Biochemist: The target is a bacterial plasmid stabilization system protein.

Target sequence: MKVSFHPEAKKELLEAINYYNEFNDQLGLEFVKEFYSATERIKLFPGAWSKLSNNTRRCLLNRFPYGIIYTVKDEQIIILAVMQLNKKPKLLEKQGIIAFYLI

Starting binder sequence: NDDEEEGKHTGVSLKGVLRPLARAKWKGKEKRLEEVLPRIVKGVKMVLEGASVEEGAKLLEDEEDKRKLRKILRRVSENKDIFEFFL

Every structure and binding outcome we discuss is a computational prediction rather than a measurement.

The first design makes the binder swaps E6→W and F85→Y. Is that a gain, a loss or neutral for binding?

Structural biologist: A large predicted loss. In the starting binder, loop residue E6 only grazes target K10, while F85, in helix 5, rests against target Y36 and T39. The variant cannot be placed reliably on the target. The added hydroxyl may suit that site poorly, but neither swap can be blamed alone. The starting binder remains the current lead.

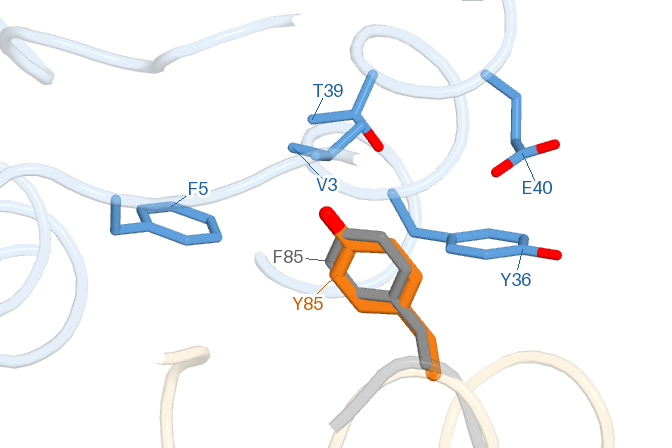
Binder swap F85→Y near target Y36 and T39, with the old side chain gray, the new one orange and target residues blue. Only one of the repeated predictions is pictured each time, with dashes for its possible hydrogen bonds; the text goes by what most predictions agree on, which may be fewer bonds.

Biochemist: True or false: the N79→D design and the current lead bind about equally.

Structural biologist: True, as modelled. Binder N79, in a loop, hardly reaches target K33, whereas aspartate settles against it. A negative charge beside lysine looks sensible, but brings no clear benefit, so N79 stays.

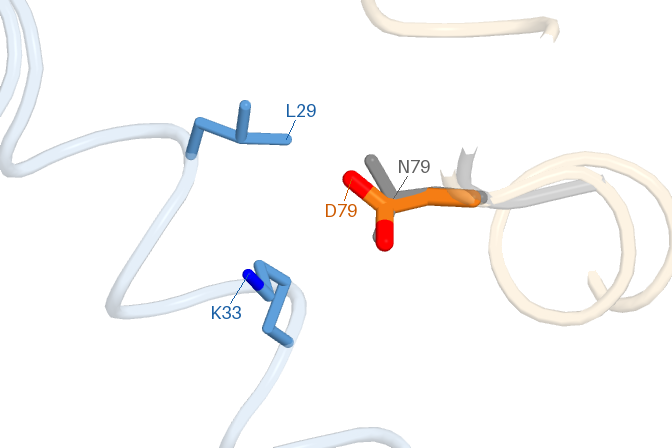
Binder swap N79→D with target L29 and K33.

Biochemist: Is the I82→V design a better binder than the current lead?

Structural biologist: Yes, it is predicted to be far better. Binder I82, in helix 5, lies against target K33 and Y36. Valine keeps both and adds target V32. Being one carbon smaller, it may let the helix seat more snugly. This becomes the current lead.

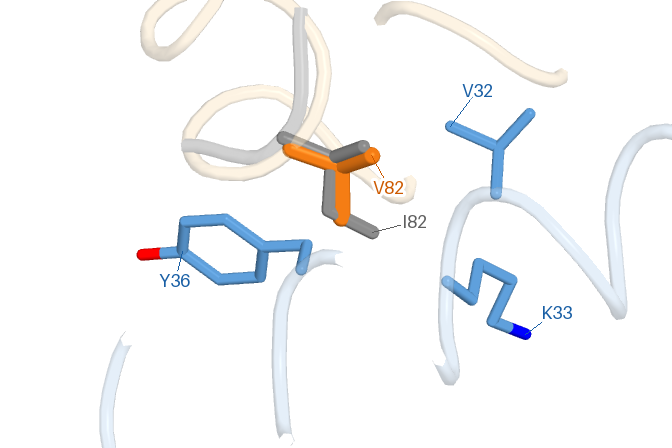
Binder swap I82→V with target V32, K33 and Y36.

Biochemist: How does L21→K alter the way the binder recognises the target?

Structural biologist: Predicted recognition worsens sharply. Binder L21, in helix 1, covers a nonpolar patch formed by target I17, G28, L29 and V32. With lysine, no dependable bound arrangement emerges, probably because burying a charge there is costly. Leucine stays.

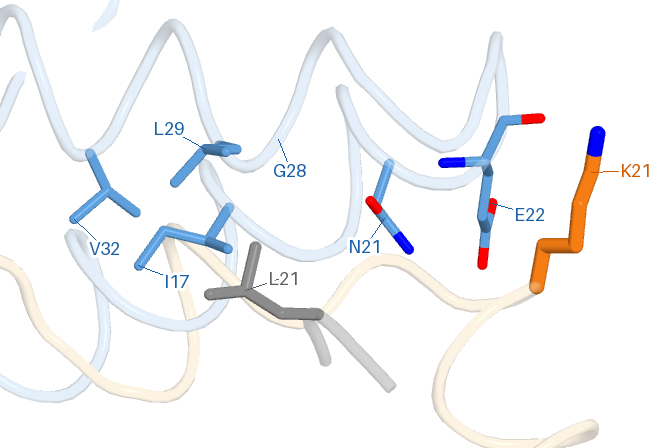
Binder swap L21→K, with the variant laid onto the earlier design's pose, near target I17, G28, L29 and V32.

Biochemist: Does P20→V reduce binding?

Structural biologist: No, it greatly increases predicted binding. Binder P20, in helix 1, touches target I17 and N18, and its backbone hydrogen-bonds to target N21. Valine preserves all that and also reaches target L14. Elsewhere, binder R75 gains packing and a salt bridge with target D25 and a hydrogen bond to target Q26, while binder L21, A24 and F86 lose touch with target L29, D25 and L13, respectively. Wider nonpolar coverage and relief from proline's backbone constraints may both help. The current lead now carries V20 and V82.

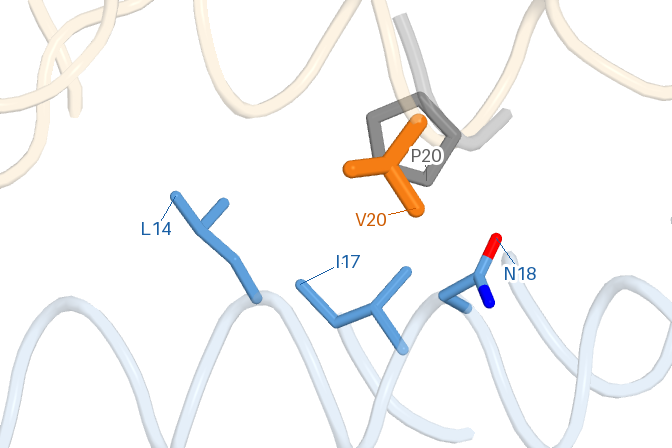
Binder swap P20→V with target L14, I17 and N18.

Biochemist: Explain briefly how L21→K changes binding on this background.

Structural biologist: It severely erodes computed binding. Binder L21 sits against target I17, G28 and V32. Lysine abandons them for hydrogen bonds with target N21 and D25 and a salt bridge to the latter. Binder V20 also loses its hydrogen bond to target N21, and binder R75 loosens its hold on target D25. The new polar contacts apparently cannot replace the nonpolar packing, so the swap is dropped.

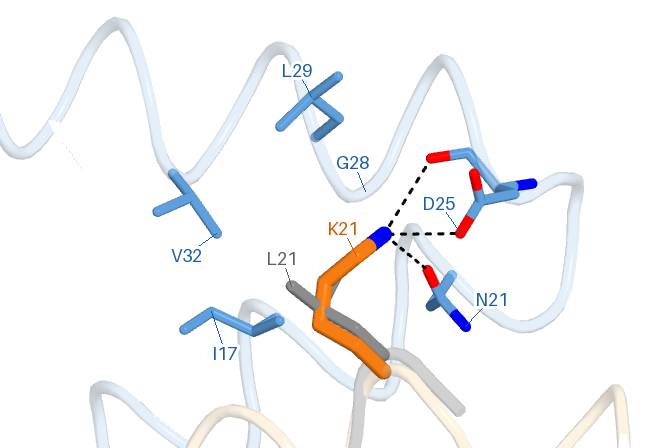
Binder swap L21→K with target I17, N21, D25, G28 and V32.

Biochemist: Would you label K8→R with V12→A a gain, a loss or neutral?

Structural biologist: Neutral, by prediction. Both sit in a binder loop, where K8 skims target F5, P7 and K10, and V12 nestles against target F5, K10, L13 and L14. Neither replacement holds a lasting contact, though binder F86 regains target L13. The contacts don't readily explain why losing valine costs so little. Neither swap is kept.

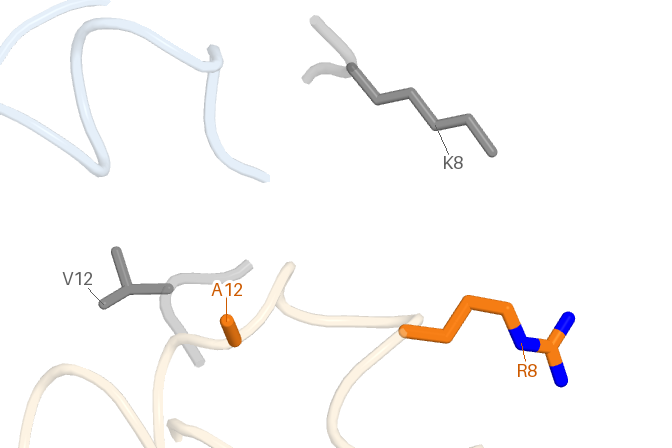
Binder swaps V12→A and K8→R, with the old binder laid onto the new pose and no target residue close enough to draw.

Biochemist: Suppose I claim that G16→A with A24→N binds about as well as the current lead. True or false?

Structural biologist: False; it is expected to bind better. Both are in binder helix 1. G16 scarcely meets target L14, and alanine's methyl group now rests on it. Binder A24 only brushes target N21, whereas asparagine hydrogen-bonds to that residue's backbone and to target D25. Binder R75 loses its salt bridge with target D25. Added packing, a steadier helix or the hydrogen bonds could account for the gain, and the swaps can't be separated. Both join the current lead.

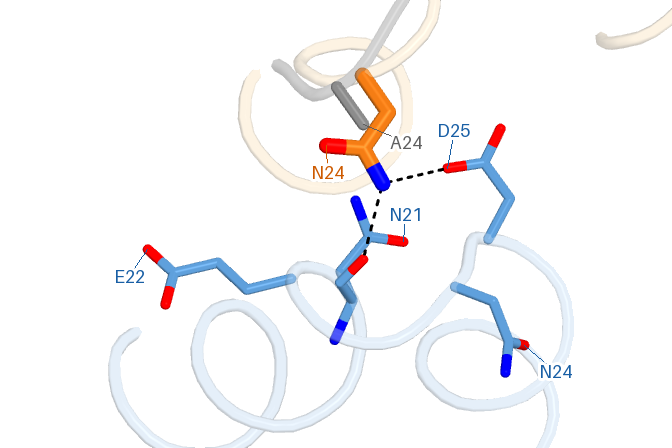
Binder swap A24→N with target N21, E22, N24 and D25.

Biochemist: Does T10→Y make a better binder?

Structural biologist: No, the two are on par in the predictions. Binder T10, in the loop, pairs backbone to backbone with target F5 and hydrogen-bonds to target K10. Tyrosine keeps only the backbone bond, which needs no particular side chain and may explain the tolerance. Threonine stays.

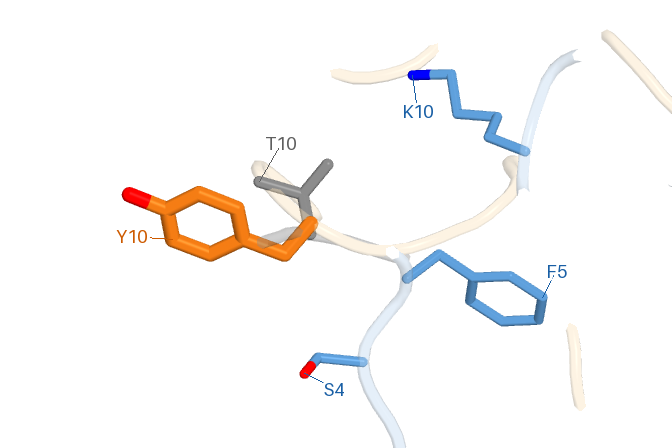
Binder swap T10→Y with target S4, F5 and K10.

Biochemist: How do H9→K and N24→R together affect recognition?

Structural biologist: Modelled recognition is essentially unchanged. Binder loop residue H9 leans on target F5, H6 and I78, while lysine finds no stable partner. At binder position 24, arginine trades asparagine's hydrogen bonds for one to the backbone of target E22, lies along target E22, N24 and D25, and forms a salt bridge with that aspartate. This acidic patch plausibly suits arginine, but neither swap is carried forward.

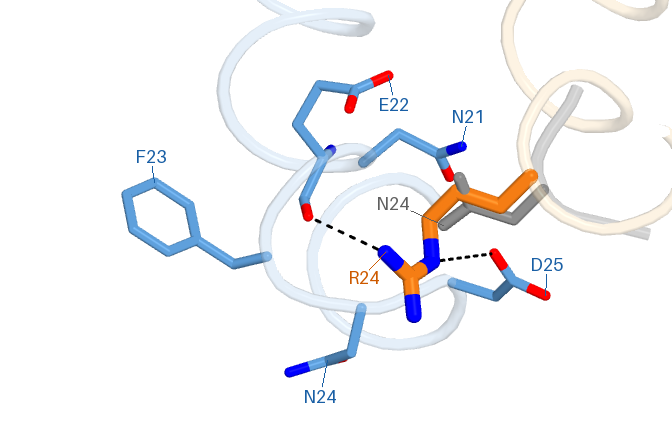
Binder swap N24→R with target N21, E22, N24 and D25.

Biochemist: Does L21→Y weaken binding?

Structural biologist: Yes, predicted binding falls. Tyrosine gives up leucine's contacts with target I17, G28 and V32, lying instead against target D25 and L29, with a backbone hydrogen bond to target N21. Binder N24 loses its hydrogen bonds, and binder R75 loses its bond to the backbone of target D25. The ring is probably too bulky for leucine's niche, so leucine remains.

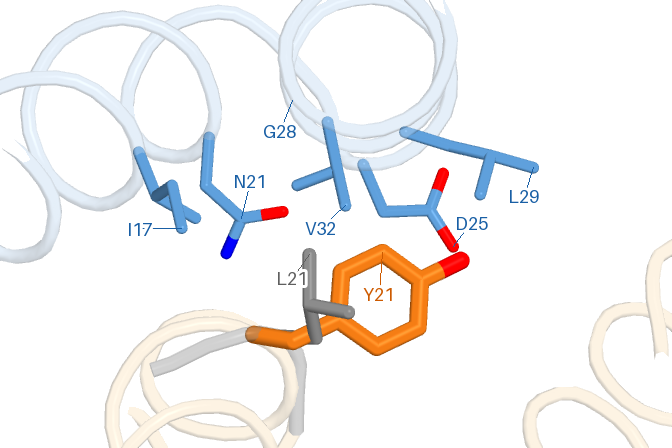
Binder swap L21→Y with target I17, N21, D25, L29 and V32.

Biochemist: What does H9→K do alone?

Structural biologist: It leaves computed binding about as it is. Histidine's contacts with target F5, H6 and I78 vanish, and lysine merely grazes target K10. Those contacts seem dispensable, which also suggests that N24→R was roughly neutral in the earlier pair. The current lead stands.

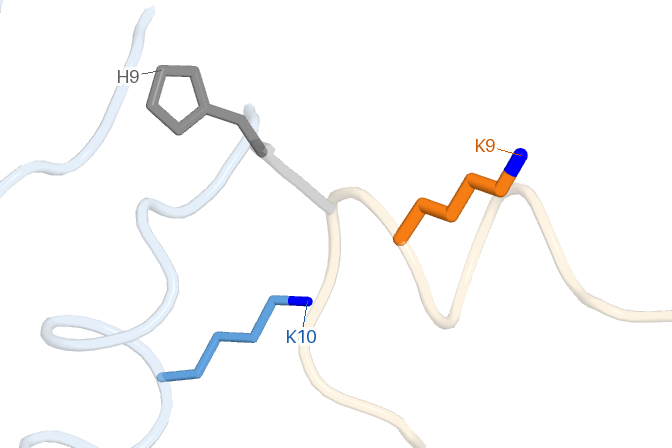
Binder swap H9→K, with the old binder laid onto the new pose, near target K10.

Biochemist: Gain, loss or neutral for G56→A?

Structural biologist: Neutral, as predicted. Position 56 is in binder helix 3, and neither residue there has a persistent contact with the target. Alanine generally favors a helix more than glycine does, but no benefit shows here, and glycine stays.

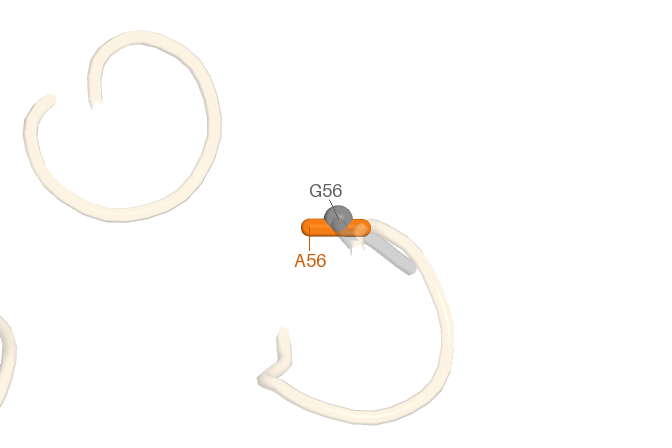
Binder swap G56→A, with no target residue near enough to draw.

Biochemist: True or false: the H9→F design binds about as well as the current lead.

Structural biologist: True, according to the predictions. Phenylalanine meets target F5, H6 and I78, just as histidine does. One flat ring seems to stand in for another without advantage, so the swap isn't kept.

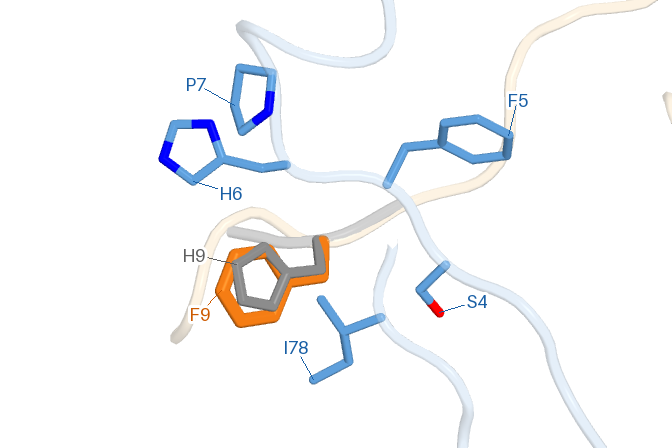
Binder swap H9→F with target F5, H6 and I78.

Biochemist: Is the design with T10→N and R75→M a stronger binder than the current lead?

Structural biologist: No, their expected binding is similar. At binder position 10, asparagine retains the backbone bond to target F5, loses the bond to target K10 and touches target S4. In binder helix 4, methionine keeps arginine's contact with target L29 but gives up its packing and hydrogen bond with target D25. The retained contacts may be what matters, or the swaps may offset each other. Neither is adopted.

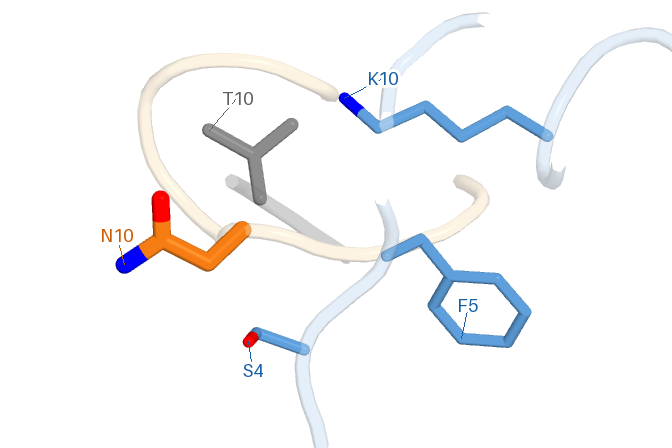
Binder swap T10→N with target S4, F5 and K10.

Biochemist: Briefly, how does H9→L change binding?

Structural biologist: Modelled binding stays about level. Leucine keeps histidine's contacts with target H6 and I78 but loses target F5, so a ring appears unnecessary here. Histidine stays.

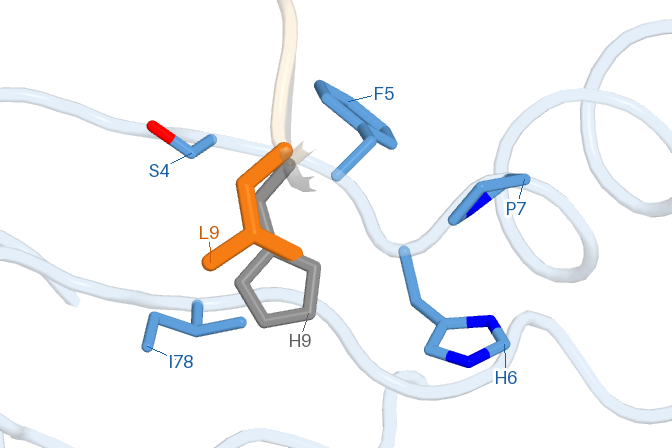
Binder swap H9→L with target F5, H6 and I78.

Biochemist: Which design is best overall?

Structural biologist: The one carrying G16→A, P20→V, A24→N and I82→V. It is predicted to bind far better than the starting binder, with a confidently modelled interface.

Its sequence: NDDEEEGKHTGVSLKAVLRVLARNKWKGKEKRLEEVLPRIVKGVKMVLEGASVEEGAKLLEDEEDKRKLRKILRRVSENKDVFEFFL

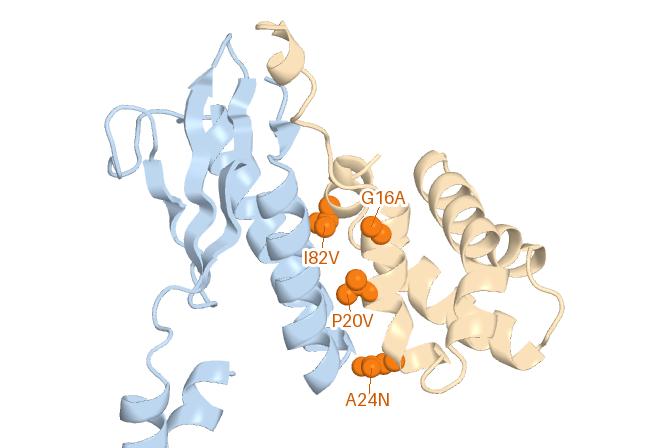
The whole final complex, with the target pale blue, the binder pale orange and side chains that differ from the start as orange spheres.

Biochemist: What does this target want from a binder?

Structural biologist: The predictions favor compact nonpolar side chains against its helices. On the binder, that means valine at 20 against target I17 and N18, leucine at 21 against target I17, G28 and V32, and valine at 82 against target V32, K33 and Y36. Binder F83, F85 and F86 extend that surface, though none is varied alone.

They also favor, as a pair, binder alanine at 16 beside target L14 and asparagine at 24 beside target N21 and D25; arginine seems acceptable at 24 too. The binder loop tolerates varied side chains at 9 and 10, with position 10 keeping its backbone bond to target F5.

For predicted binding, avoid lysine or tyrosine at binder position 21, proline at 20, the larger isoleucine at 82, and the combination of E6→W and F85→Y.